Student: The target is the IIA component of a glucose-subfamily PTS system from Bacillota. Its sequence: MFNFFKKKEELKNNIVVNDDAIVAIADGQLIDVTTVPDPVFAEKMMGDSVAFTYDGDKVVLCSPANGELSVLFPTGHAFGITTKRGVELLVHCGVNTVEANGDGFTVLSKKQGDSVKAGDPIVEVDLKKLRAKYNMSTMLVVTNANAQTIQFIEPTTVKLGQSIIK
The starting minibinder: DRELRIALLELKFEILDVASKYPGKGDEEELRRRMYEVVEEFLRERGFKNPKDYEEFKKDFEEFAEALIERMEEFRRRRERQ

Folding the sequences together gives this model.
Amino acid sequence: MFNFFKKKEELKNNIVVNDDAIVAIADGQLIDVTTVPDPVFAEKMMGDSVAFTYDGDKVVLCSPANGELSVLFPTGHAFGITTKRGVELLVHCGVNTVEANGDGFTVLSKKQGDSVKAGDPIVEVDLKKLRAKYNMSTMLVVTNANAQTIQFIEPTTVKLGQSIIK
Amino acid sequence: DRELRIALLELKFEILDVASKYPGKGDEEELRRRMYEVVEEFLRERGFKNPKDYEEFKKDFEEFAEALIERMEEFRRRRERQ
Repeated sequence: MFNFFKKKEELKNNIVVNDDAIVAIADGQLIDVTTVPDPVFAEKMMGDSVAFTYDGDKVVLCSPANGELSVLFPTGHAFGITTKRGVELLVHCGVNTVEANGDGFTVLSKKQGDSVKAGDPIVEVDLKKLRAKYNMSTMLVVTNANAQTIQFIEPTTVKLGQSIIK
Repeated sequence: DRELRIALLELKFEILDVASKYPGKGDEEELRRRMYEVVEEFLRERGFKNPKDYEEFKKDFEEFAEALIERMEEFRRRRERQ
């Protein structure tokens, strides 16, 4: 049976970065978070941050860093990574998407508490469905810098695993 | 300590979703009330076995929640001056 060996291999993206790295979570556009139509994010009330947009009908959001998947909402719209340096990161997909109650989000093989590498797939997002109701910008927020200096690069096209800090 | 830190992160992210739905009318008491409702439900579901862990959680939550409310107030005041 050819199918009994496929599942593990589909859940990795062979990205190798050091433990200080913070990287793009998918292919797309890195944009200024101040353009997001939600003042909690746009005014950086939860911490310094950037946002991402994606052009396709689907996207897989991956871990932005090596560390622990410390929070994973069962609805799949948000997850938190604590890096090896103790930096706390929030990935929040879309504006007010908690209201979708998981519709359009598929939590993949990682579970809350799991060790992760940058680029490990976390959640698949049906952008075509969700864009009917929501702004689907994804916010990456440094909710605790843990005394680390983190400076994001300027808006640009990015690829999964590309460093987004200076 | 890890369990408490993770619980606090979960609560912070739940409170973020509450703040994002807040209509922005500048009633910080309504926002505070809704944040505390989330906290009360969280505590009802989890409970703390160690009083020291409870005090650390309370302190961290109070600092986080009040800082967020202050930033929402600053945003509202800036909008009102325009």
How does it sit?

Tutor: Mainly on two helices. Helix 1 lays Leu9, Phe13 and Leu16 across the target's Val71, Phe73, Leu90, Phe41 and Met46, while its Asp17 hydrogen-bonds to the target's His77 and His92. Helix 3 gathers around the target's Met45. All structures and binding effects here are computed, not measured.

Student: Binder Leu9 touches target Val71 and Glu88, Glu14 touches Phe73, Leu68 touches Met45, and Phe75 covers Pro39, Glu43 and Met45. In which direction does L9V+E14V+L68Y+F75H push predicted binding?

Tutor: Sharply downward. No reliable placement emerges. Valine and histidine may offer too little nonpolar surface at 9 and 75, but no replacement can be singled out.

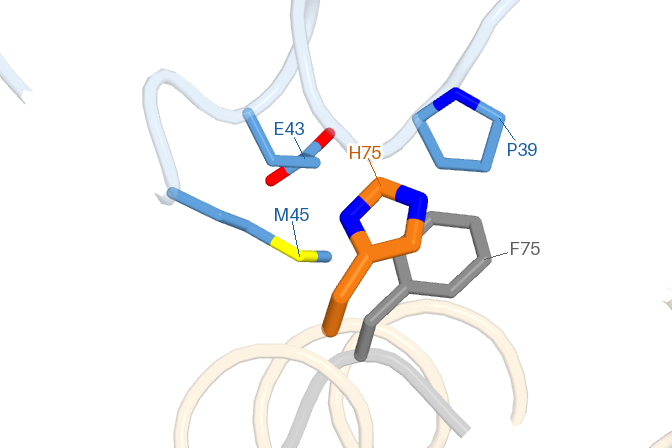
F75H, laid onto the earlier pose near Pro39, Glu43 and Met45, with the old side chain gray, the new one orange and target residues blue. Here and below, any dashes link polar atoms that lie close in one sampled model; the text counts only contacts that most of the models share.

Student: Binder Leu16 rests on target Phe41 and Met46, Asp17 bonds to the histidines, Leu68 meets Met45, and Arg78 pairs with Glu43. Does L16W+D17L+L68Y+R78N weaken or strengthen binding?

Tutor: It is predicted to weaken it greatly, leaving the pose uncertain. Leucine cannot make aspartate's hydrogen bonds, asparagine cannot form a salt bridge, and tryptophan may crowd the interface.

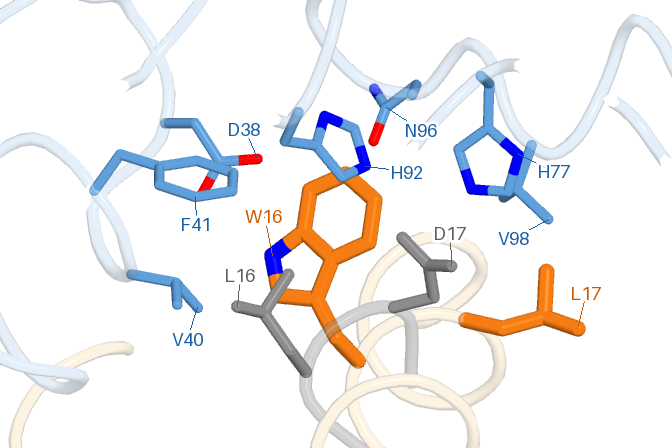
L16W and D17L beside target Phe41, His77, His92 and Val98.

Student: With F75K alone, replacing the ring over target Pro39, Glu43 and Met45, does the binder become less sticky?

Tutor: Yes, far less in the prediction, with no dependable pose. Lysine might seem a natural partner for Glu43, but covering proline and methionine with a nonpolar ring probably matters more.

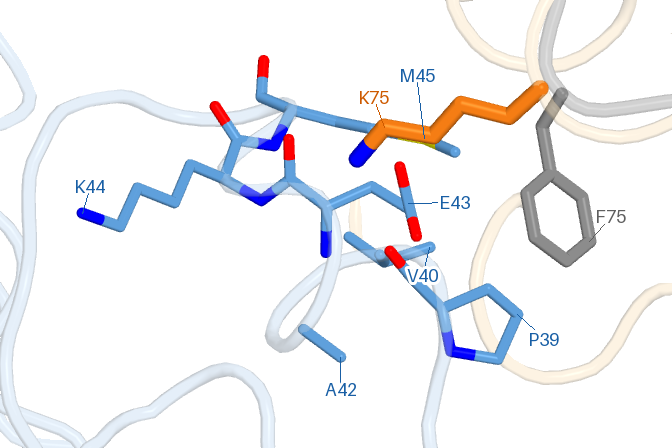
F75K, laid onto the earlier pose near target Pro39, Glu43 and Met45.

Student: True or false: L9F, at the leucine touching target Val71 and Glu88, would cost the binder some binding.

Tutor: False; it gains predicted binding and becomes the working design. Phe9 keeps both partners and reaches Ser70, Gly80, Ile81, Leu89 and Leu90, apparently filling space that leucine leaves empty. Binder Glu10 loses a hydrogen bond to Gln112, but binder Lys12 now pairs with Glu88 and bonds to Thr143's backbone.

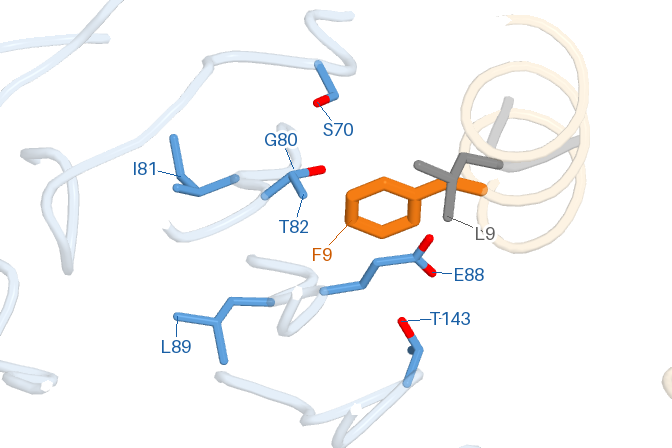
L9F among target Ser70, Gly80, Ile81, Glu88 and Leu89.

Student: Binder Glu10 leans on target Val71. Which way does E10P push binding?

Tutor: Steeply downward, as modelled. Pro10 still touches Val71, but neighboring Phe9 loses Ser70 and Ile81. Proline lacks the backbone NH that a helix uses for hydrogen bonding, so it probably distorts helix 1.

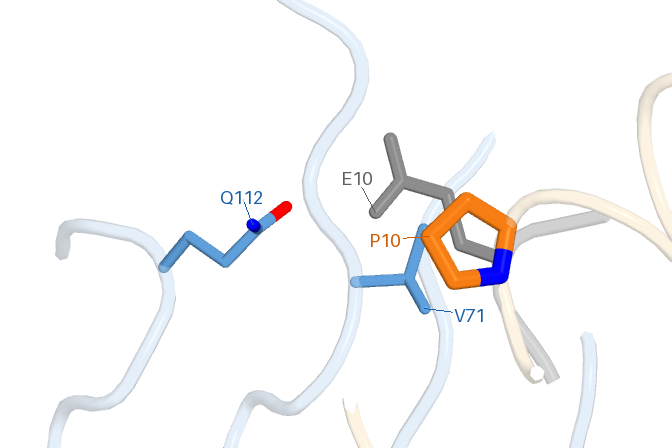
E10P near target Val71 and Gln112.

Student: Binder Phe13 lies among target Val71, Phe73, Ala78, Phe79, Gly80 and Leu90. Lys21 grazes Asn96 and Glu99, and Leu68 touches Met45 and Met46. Does F13Y+K21S+L68I weaken or strengthen binding?

Tutor: It weakens predicted binding. Tyr13 bonds to His77 and His92, but the pose shifts: the ring leaves Val71 and Gly80, Phe9 loses part of its seat, and Ile68 misses Met46. The new hydrogen bonds may come at the expense of packing, though tyrosine's share is not isolated.

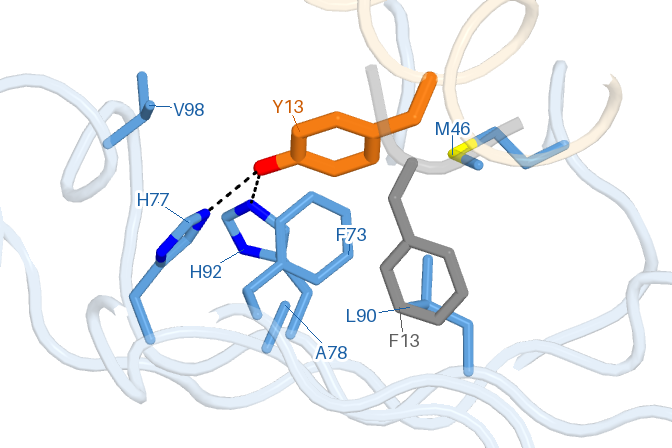
F13Y near target Phe73, His77, Leu90 and His92.

Student: Binder Gly24 sits in a loop without lasting target contact. Does G24L make the binder less sticky?

Tutor: No, it is predicted to be about equally sticky. Leucine finds no steady partner either, which likely explains it. The working design keeps glycine.

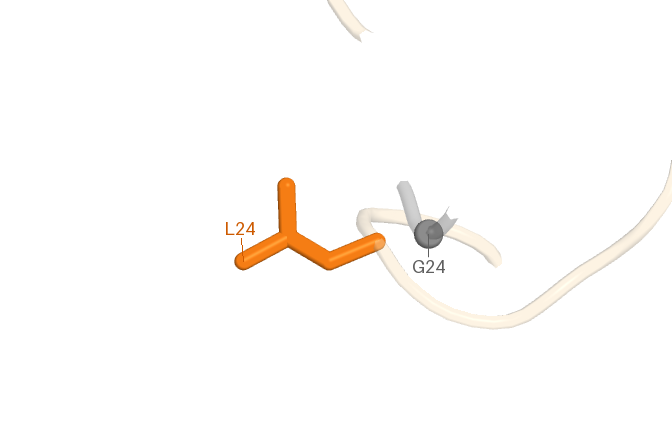
G24L, with no target residue close enough to draw.

Student: Binder Lys12 pairs with target Glu88, Phe13 occupies its nonpolar patch, Ser20 bonds to Asp38, and Met72 touches Met45. True or false: K12E+F13W+S20D+M72E would cost binding.

Tutor: True, much predicted binding is lost, and no convincing pose remains. Acids at 12 and 20 would face the target's own acids, so repulsion is plausible. Tryptophan's bulk or a charge beside Met45 could also contribute.

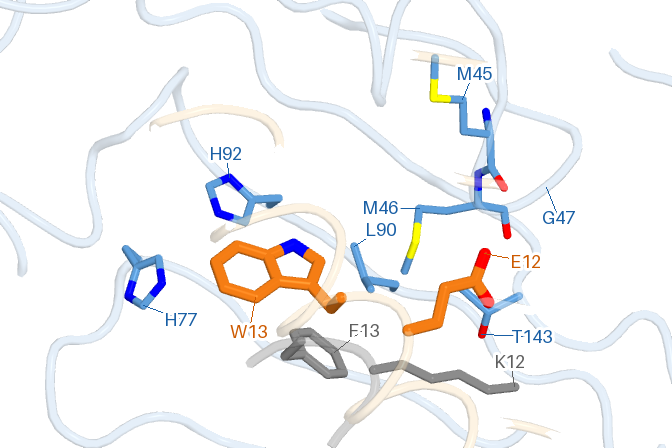
F13W and K12E, laid onto the earlier pose near target His77, Leu90, His92 and Thr143.

Student: Binder Arg2 pairs with target Glu68, Asp17 holds the histidines, Phe64 touches Met46, and Arg71 touches Met45. Where does R2Y+D17V+F64G+R71Y send binding?

Tutor: Far downward in the prediction, with the placement unresolved. The variant removes the charged groups facing Glu68 and the histidines, and glycine may loosen helix 3. Their effects cannot be separated.

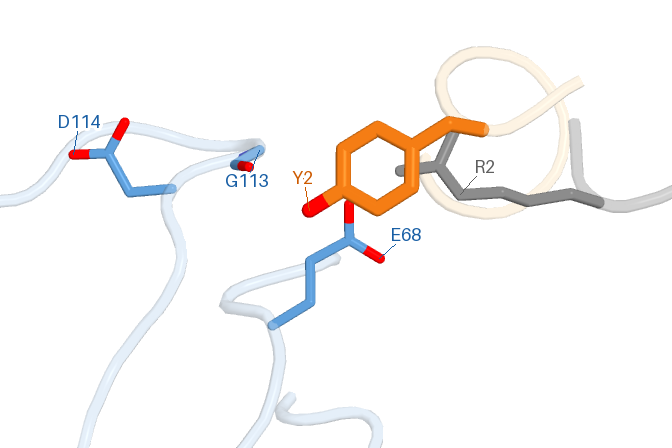
R2Y, laid onto the earlier pose near target Glu68, Gly113 and Asp114.

Student: Besides Phe13 in its patch, binder Lys21 skims target Asn96 and Glu99, Pro23 touches Pro39, and Arg71 touches Met45. Does F13L+K21Y+P23I+R71H weaken or strengthen binding?

Tutor: Neither; predicted binding is roughly steady, and the working design stands. Leu13 keeps much of the patch and Ile23 adds Val40 and Met45, while Lys12 loses its bonds to Glu88 and Thr143. Gains and losses may cancel.

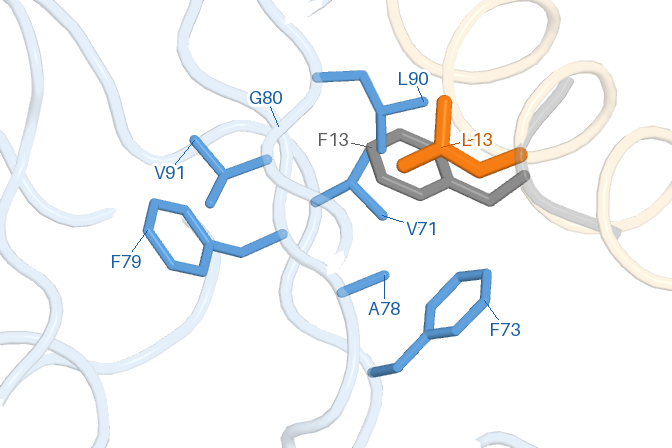
F13L among target Val71, Phe73, Phe79 and Leu90.

Student: Binder Glu10 touches target Val71, and Leu16 touches Phe41, Met46, Leu90 and His92. Ser20 bonds to Asp38, and Arg78 pairs with Glu43. Is E10F+L16Y+S20V+R78N less sticky?

Tutor: Yes, much less, by prediction. Phe10 adds Phe73, and Tyr16 takes over bonding to Asp38 but leaves Leu90. The salt bridges to Glu43 and Glu88 vanish, and Phe9 loses Ser70 and Ile81. The new contacts apparently fail to repay those losses.

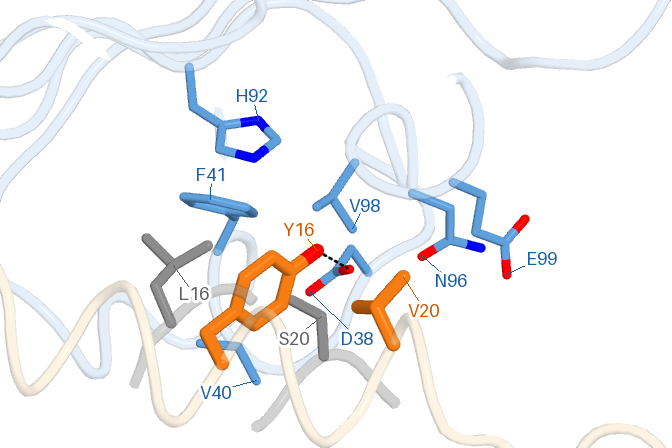
L16Y and S20V near target Asp38, Phe41, His92 and Val98.

Student: Binder Asp17 bonds to the target's histidines, Leu68 touches both methionines, and Phe75 covers Pro39, Glu43 and Met45. True or false: D17F+L68W+F75S would cost binding.

Tutor: True, the computed loss is large. Trp68 bonds to Met45's backbone and Ser75 to Glu43, but the histidine bonds, Phe75's packing and Arg78's salt bridge all disappear, which probably outweighs them.

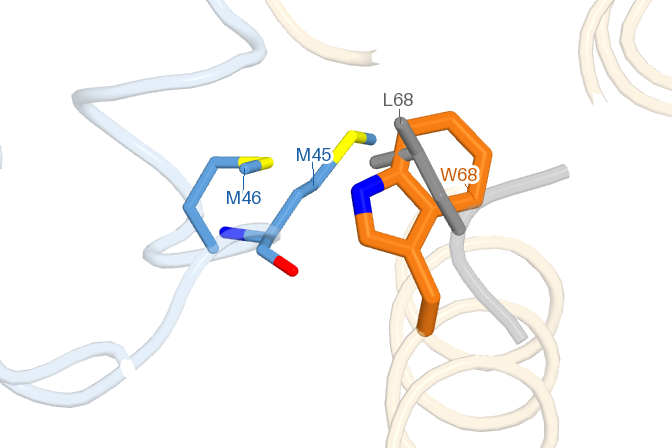
L68W beside target Met45 and Met46.

Student: Binder Asp1 has no steady partner, Arg2 pairs with target Glu68, and Leu16 touches Phe41, Met46, Leu90 and His92. In which direction does D1S+R2H+L16I push binding?

Tutor: Upward in the prediction, making this the working design. Ser1 stays free, His2 hydrogen-bonds to Glu68, and Ile16 keeps its partners except His92. Binder Lys12 now also lies against Met46 and Thr143. Isoleucine's shape may let the helix settle better, though the credit belongs to the set.

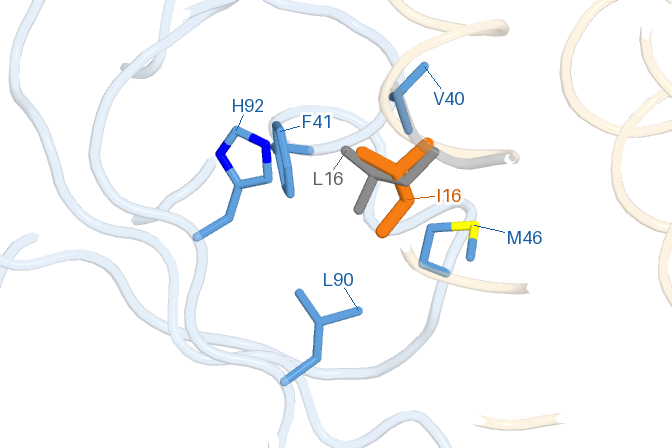
L16I among target Val40, Phe41, Met46, Leu90 and His92.

Student: Binder Glu14 touches target Phe73, and Phe64 touches Met46. Arg71 and Met72 lie against Met45, with Arg71 bonding to its backbone. Does E14V+F64L+R71K+M72I weaken or strengthen binding?

Tutor: It strengthens predicted binding, and the working design takes all four. Lys71 and Ile72 preserve the hold on Met45, and Ile16 gains Val40. Yet Val14 only brushes Phe73 and Leu64 has no lasting target contact, so the contacts don't readily explain the gain.

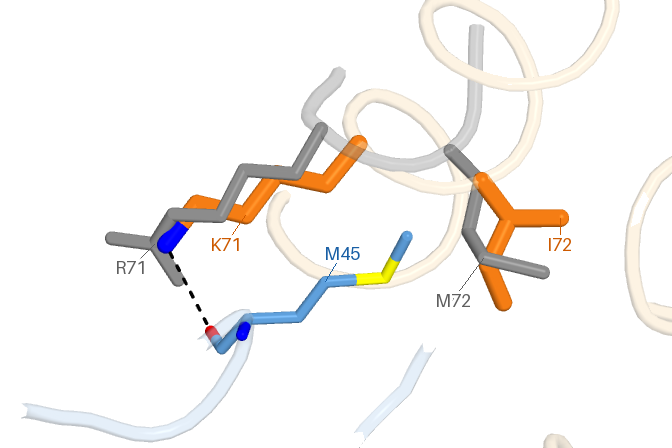
R71K and M72I beside target Met45.

Student: Binder Phe9 and Phe13 cover the surface around target Val71 and Leu90, Ile16 touches Val40, Phe41, Met46 and Leu90, and Asp17 holds the histidines. Is F9W+F13L+I16F+D17E less sticky?

Tutor: Yes, it is expected to be far less sticky. Trp9 bonds to Thr82 and Glu17 keeps both histidines, but Leu13 loses Ala78, Phe79 and Gly80, and Phe16 loses Phe41 and Leu90. F13L was tolerated in another combination, so the larger neighbors may be spoiling the fit.

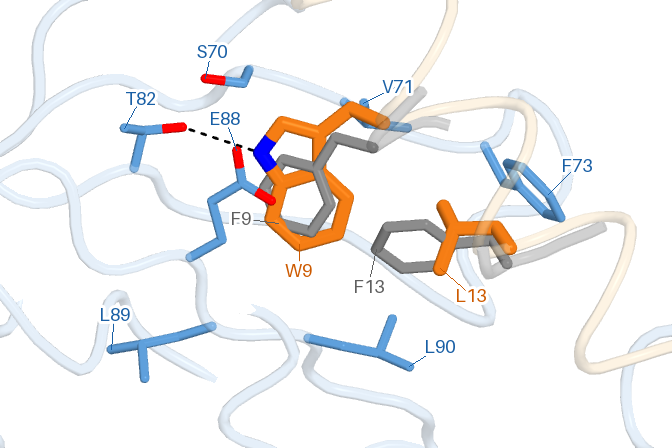
F9W and F13L near target Val71, Phe73, Thr82 and Leu90.

Student: Which design comes out best overall?

Tutor: The one carrying D1S+R2H+L9F+E14V+L16I+F64L+R71K+M72I, with a confidently modelled interface and far better predicted binding than the start.
Its sequence: SHELRIALFELKFVIIDVASKYPGKGDEEELRRRMYEVVEEFLRERGFKNPKDYEEFKKDFEELAEALIEKIEEFRRRRERQ

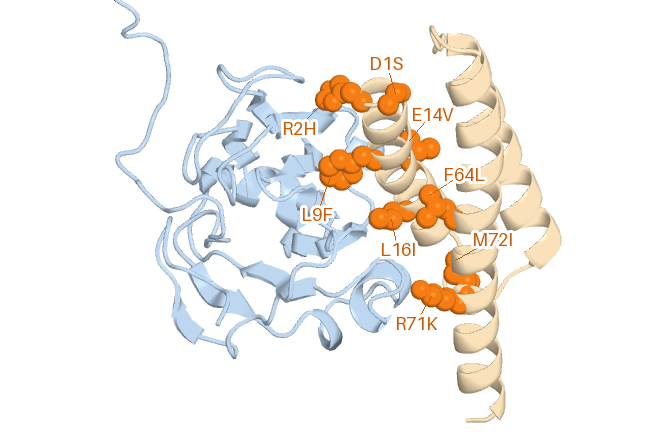
The final complex, with the target pale blue, the binder pale orange and side chains that differ from the start as orange spheres.

Student: What does this target want from a binder?

Tutor: The predictions favor a close-fitting nonpolar ridge on helix 1: phenylalanine at binder position 9, phenylalanine or perhaps leucine at 13, and isoleucine at 16. On helix 3, they favor Phe75 over the target's Pro39 and Met45, with Leu68, Lys71 and Ile72 around that methionine. The favored design also keeps polar partners: Asp17 for the target's histidines, Lys12 for Glu88, Ser20 for Asp38, Arg78 for Glu43 and His2 for Glu68.

They argue against proline at 10 and lysine at 75, each tested alone. Less certainly, since these come only in combinations, they disfavor aromatic rings at 16, nonpolar residues at 17, acids facing the target's acids, and hydrogen bonds gained by giving up nonpolar packing.